# Reshaping a minibinder against integrin beta-1-B-like

A tyrosine set between two cysteines marks this site on integrin beta-1-B-like, a cysteine-rich surface of short strands and loops. The binder was a helical protein of 91 residues. All structures and binding effects described here were predicted by computer, not measured.

Target sequence: MDKSTDICSNNGDCVCGTCECKKRENPEERYSGKYCECDNFNCDRSNNKLCGGHGRCECRVCYCDANYTGSACDCSLDTSTCLAKNKQICNGRGTCECGVCKCTDPKFQGATCEECPTCPGVCTEHK

Starting binder: PSLRMRQIDQYMKQFIKDDAVREVVLDFMSKLDDEDANVLLSAIYHYKKEGSKSSEASRRQREAIVDIMKERFPKYEADIERIFELLARDN

Structure prediction before any mutation:
Amino acid sequence: MDKSTDICSNNGDCVCGTCECKKRENPEERYSGKYCECDNFNCDRSNNKLCGGHGRCECRVCYCDANYTGSACDCSLDTSTCLAKNKQICNGRGTCECGVCKCTDPKFQGATCEECPTCPGVCTEHK
Amino acid sequence: PSLRMRQIDQYMKQFIKDDAVREVVLDFMSKLDDEDANVLLSAIYHYKKEGSKSSEASRRQREAIVDIMKERFPKYEADIERIFELLARDN
């Protein structure tokens, strides 16, 4: 019952007790591992790029470049893009998620939740 | 702790529930340069993502992650084993 049903993970041939992994038409794509269970091309993609272009795919896992995370390395850890001119994250009106402000109240908008189109202005009482 | 380590700690709260486990991880990461620490962070994220699954494929994937980390950090093999043992119990 604990025996694998797929010889060399269906990605290779058992030859003299050792798995010989299949070759891909693209020579940069390869299977690896004792049971050919690993590959470097079946990782998550973002913006139609393997590992979002911010990481390396190894054994179906994206190992992200510094300051990136997420399954496809599409989540920036850098919060500087969320820092408003008032030195607060998202003007104190949202949370910084993956380098992008998520404004808590939908009336606020803009890259750091700096705009409120529906808020009354100081000068609007005469107009 | 550095600004980067605080950012990493805040991010890890999404998938590592035990504060003590996060402290062990952060302490070890402080011994690594930023690139290596981020490689380990990626490994931990994916390990925890697979940890909610009971399939044989998921188990093999988790084992592969640990093996890759041991190969990447051979000087720290015992630390890697300790970290992933703690992560396996953080549910």

Initially, the binder's helix 1 reached target T69 and T79, helix 3 lay along target V61 to S71, and helix 4 met target E58 to Y63. Each trial mutated the current lead, the best design up to that point, and was compared with it.

## Trial 1: A43L + R72K

With A43L + R72K, the binder was predicted to bind much worse. A43 in helix 3 had grazed target Y63, and R72 in helix 4 had sat near the like-charged target R56. The variant could not be placed reliably, so crowding by leucine was only a possible cause.

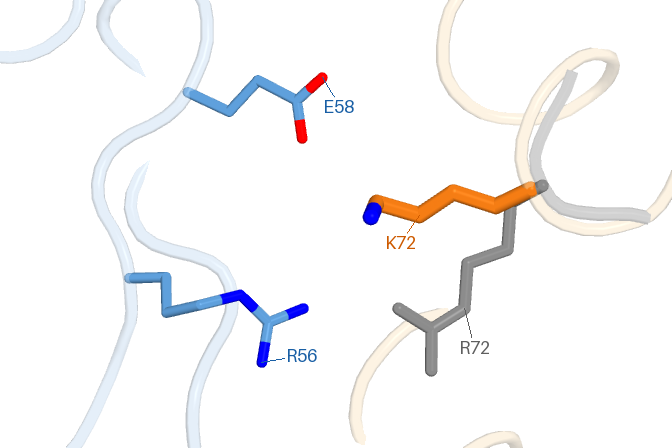
R72K laid onto the earlier design's pose near target R56 and E58, with the old side chain gray, the new one orange and target residues blue. These views use one predicted model apiece and draw its polar contacts as dashes; the text goes by what most predictions agree on, which may be fewer bonds.

## Trial 2: Y11R + I68Y

The modelled complex bearing Y11R + I68Y was likely looser. In helix 1, arginine still touched target T69 and L77 but lacked tyrosine's hydrogen bonds to T69 and the G70 backbone. In helix 4, the new tyrosine added contact with target Y63, apparently without compensating.

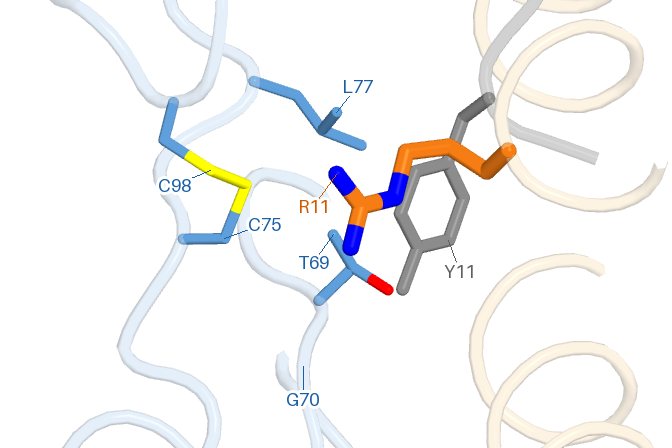
Y11R beside target T69, G70 and L77.

## Trial 3: E35Q + N38D

The E35Q + N38D variant was predicted to bind better and became the current lead. In helix 3, E35 had made no lasting contact, whereas glutamine hydrogen-bonded to the backbone of target C64 and A66. Its amide can donate hydrogen bonds, which glutamate cannot, and avoids repelling target D65. Aspartate traded N38's backbone bonds at target C64, D65 and Y68 for a bond at N67.

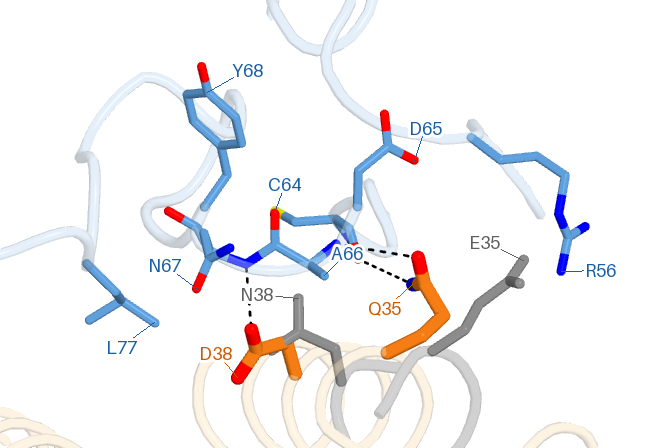
N38D and E35Q along target C64 to Y68.

## Trial 4: D38N + I65F + I68M

D38N + I65F + I68M was expected to leave the binder far less able to bind. The restored asparagine bonded to the backbone of target Y68 instead of N67. In helix 4, phenylalanine kept isoleucine's contact with target V61, and methionine added target C59. These shifts did not readily explain so large a setback.

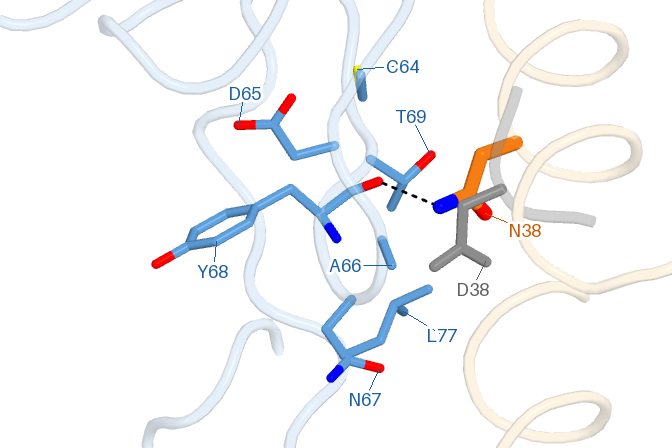
D38N beside target A66, N67 and Y68.

## Trial 5: Q7M + Y11N + Q35E + H46I

Q7M + Y11N + Q35E + H46I left a much weaker binder in the prediction, with no dependable placement. Binder Q7, Y11 and Q35 had all hydrogen-bonded to the target's backbone, and H46 had rested against target V61 and S71. No mutation could be blamed individually.

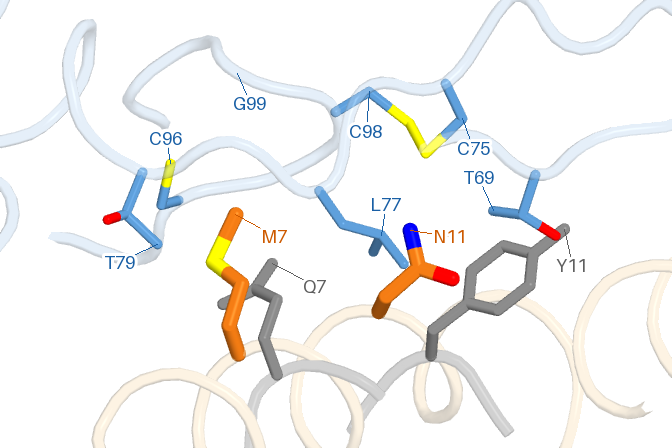
Q7M and Y11N near target T69, T79 and C96.

## Trial 6: Q10L + Q14K + K49R

With Q10L + Q14K + K49R, the binder was predicted to bind better, and all three were carried forward. Neither helix 1 glutamine had engaged the target consistently. Now leucine met target T95 and lysine formed a salt bridge with target E97. In helix 3, arginine turned K49's faint contact with target D44 into a salt bridge. Matching these acidic residues plausibly helped.

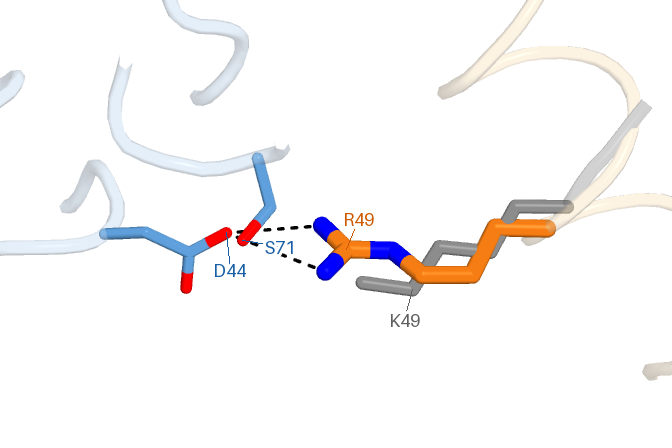
K49R near target D44 and S71.

## Trial 7: R4L + D38S + Q61L + I65R

The modelled complex bearing R4L + D38S + Q61L + I65R was likely tighter, making this the current lead. Binder position 4 exchanged a hydrogen bond to target N67 for nonpolar contact with L77. Serine preserved aspartate's contacts without its charge. In helix 4, leucine lay against target E37 and R60, giving up glutamine's bond to the target C59 backbone. The new arginine supplied that bond while still covering target V61.

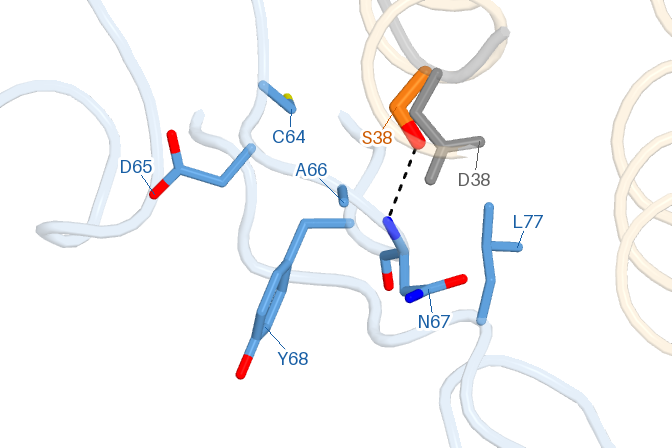
D38S beside target A66 and N67.

## Trial 8: A43Y + R60K

The A43Y + R60K variant was predicted to bind far worse. Tyrosine gained contacts with target V61 and Y63, but binder S42 and M69 lost theirs with Y63, suggesting crowding. In helix 4, lysine stayed against target Y35 and E37 but dropped arginine's hydrogen bonds to target S9 and the D6 and I7 backbone.

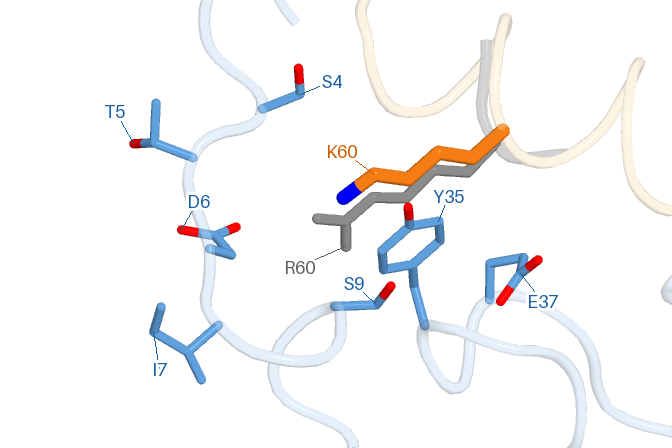
R60K near target D6, I7, S9, Y35 and E37.

## Trial 9: L4T + L10Y + Y11S + S38Y

L4T + L10Y + Y11S + S38Y was expected to leave the binder much less able to bind. Binder position 4 lost target L77, position 10 lost T95, and serine at 11 only brushed T69. Tyrosine at 38 reached target L77, but the loosening of helix 1 probably mattered more.

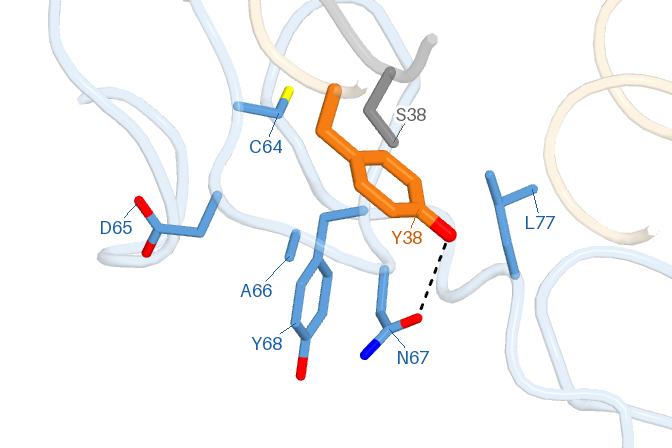
S38Y among target A66, N67 and L77.

## Trial 10: L4K + Q35E + R60L + R65K

L4K + Q35E + R60L + R65K left a weaker binder in the prediction. Binder position 4 swapped target L77 for N67, and glutamate lost Q35's backbone bonds. The hydrogen bonds of both binder arginines also vanished, although their replacements still touched the target, suggesting that covering this surface was not enough.

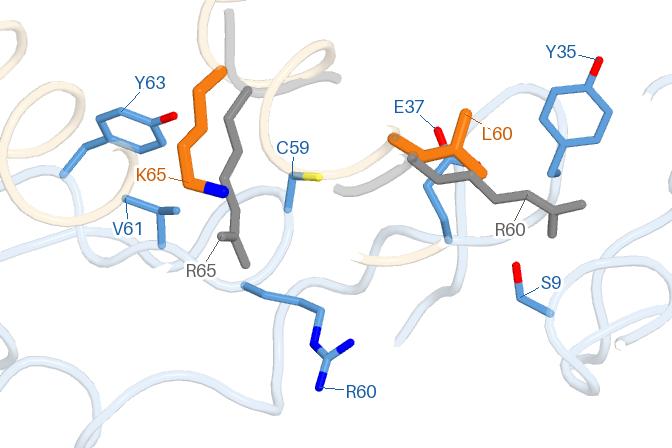
R60L and R65K near target Y35, E37, C59 and V61.

## Trial 11: L4E + Y45E + H46Y + L61F

With L4E + Y45E + H46Y + L61F, the binder was predicted to bind much worse. The glutamates gave up close contact with target L77 and S71, and added negative charge against an acid-rich site. Tyrosine kept target V61 but lost histidine's contact with S71 and its bond to the C62 backbone. Phenylalanine added contact with target C59.

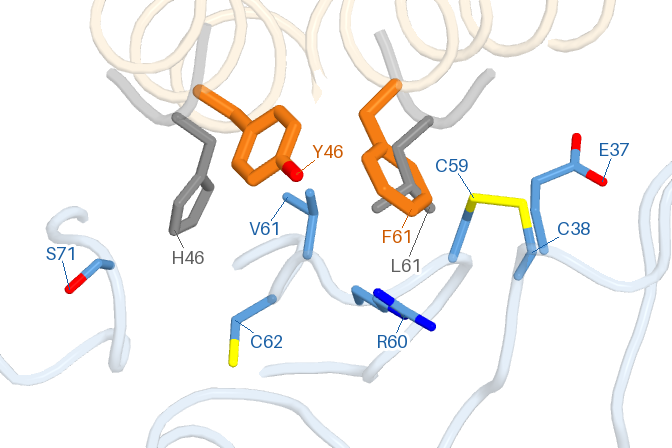
L61F and H46Y near target E37, C59, V61 and S71.

## Trial 12: Y11F + Y45F + L61G

The modelled complex bearing Y11F + Y45F + L61G was likely about as tight, and the current lead stayed. The phenylalanines kept contact with target T69 and S71, respectively, though the bond to the target G70 backbone disappeared. The rings therefore seemed more important than their hydroxyls. Glycine shed most of leucine's contacts at no evident net cost.

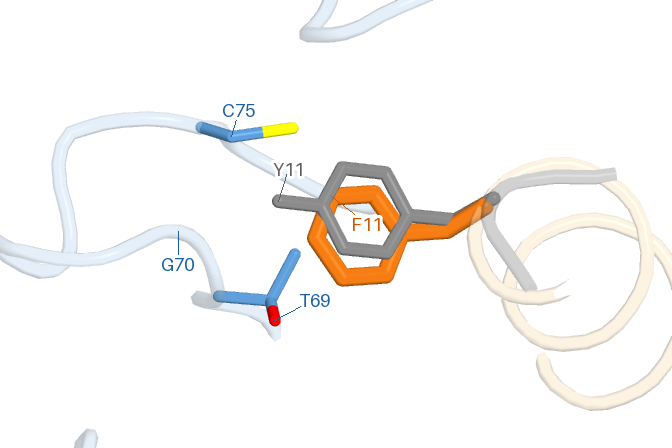
Y11F beside target T69, G70 and C75.

## Trial 13: L3V + E56K

The L3V + E56K variant was predicted to bind about as well and was not kept. Valine in helix 1 sat more closely against target T79, while position 56 in helix 4 still only skimmed target T5. As in trial 12, binder R60 lost its bonds to target D6 and S9, so these seemed dispensable.

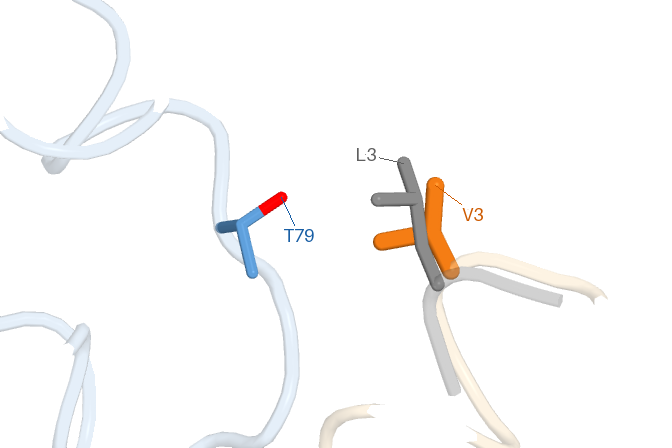
L3V beside target T79.

## Trial 14: S52K + E56L + E71K + N91Q

S52K + E56L + E71K + N91Q was expected to leave the binder about as able to bind, and the current lead stood. None of the new loop or helix 4 side chains engaged the target persistently. Binder R49's salt bridge to target D44 lapsed without an overall penalty.

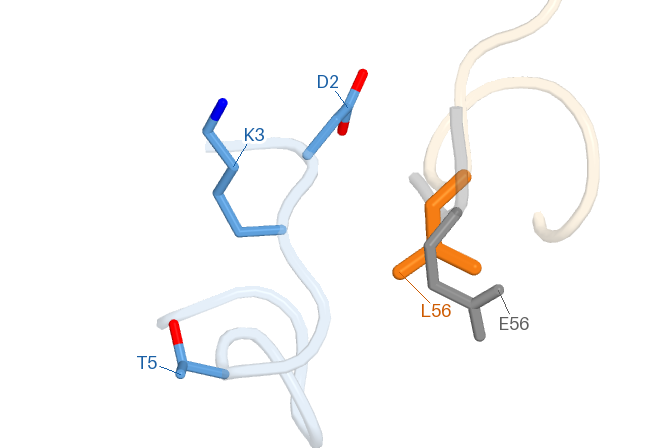
E56L near target D2, K3 and T5.

## Trial 15: Q7N + E56Y + R65V

Q7N + E56Y + R65V left a weaker binder in the prediction. The shorter asparagine bonded to the backbone of target L77 instead of C96, and binder L10 and K14 lost their partners. Valine could not replace R65's bond to target C59. Tyrosine's new contact with target S4 apparently did not offset these losses.

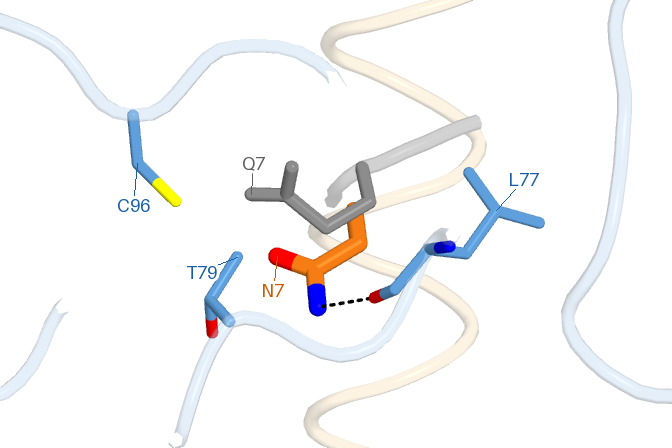
Q7N near target L77, T79 and C96.

## Trial 16: L3M + I8Y + D34E + R65L

With L3M + I8Y + D34E + R65L, the binder was predicted to bind worse. In helix 1, methionine reached target T79 and I89, and tyrosine settled against target L77. Position 34 in helix 3 remained peripheral. Leucine kept target V61 but lost R65's backbone bond to C59, a plausible source of the decline.

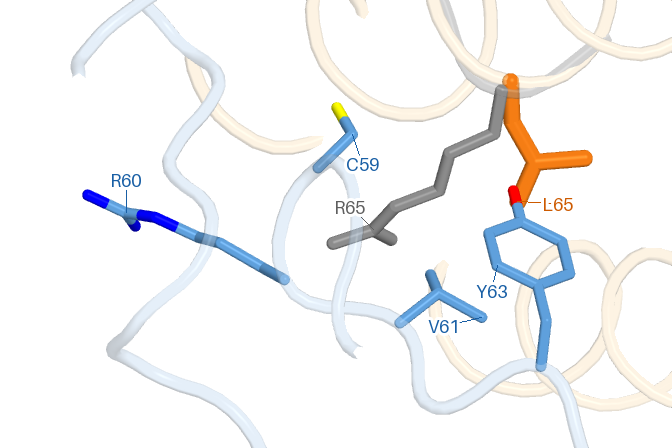
R65L beside target C59 and V61.

## What the target wants

The best design came from trial 7 and was predicted to bind far better than the start. Overall, it carried R4L + Q10L + Q14K + E35Q + N38S + K49R + Q61L + I65R.

Final binder: PSLLMRQIDLYMKKFIKDDAVREVVLDFMSKLDDQDASVLLSAIYHYKREGSKSSEASRRLREARVDIMKERFPKYEADIERIFELLARDN

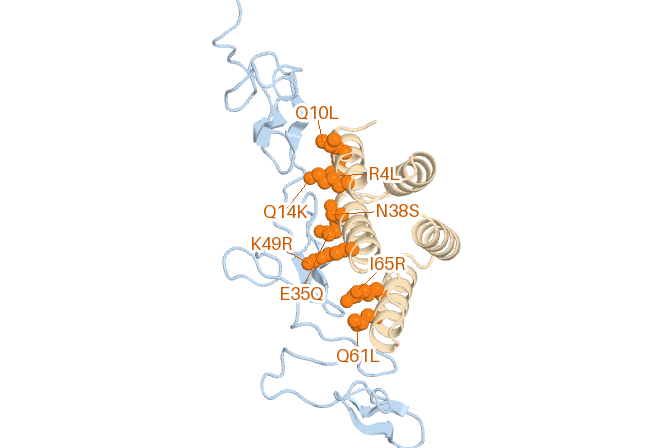
The final complex, with the target pale blue, the binder pale orange and side chains that differ from the start as orange spheres.

Mutations always came in groups, so individual preferences remain inferences. On binder helix 1, the predictions favor leucines at 4 and 10 against target L77 and T95, glutamine at 7 reaching the C96 backbone, an aromatic ring at 11 over T69, and lysine at 14 facing E97.

On helix 3, they favor glutamine at 35 and serine at 38 along the backbone of target C64 to N67, an aromatic ring at 45 and histidine at 46 near S71, and arginine at 49 facing D44. On helix 4, they favor arginine at 60 against target Y35 and E37, and at 65, where it both covers target V61 and bonds to the C59 backbone.

The predictions argue against bulk at binder position 43 beside target Y63, nonaromatic residues at 11, glutamate at 4, 35 or 45, and replacing either of those helix 4 arginines.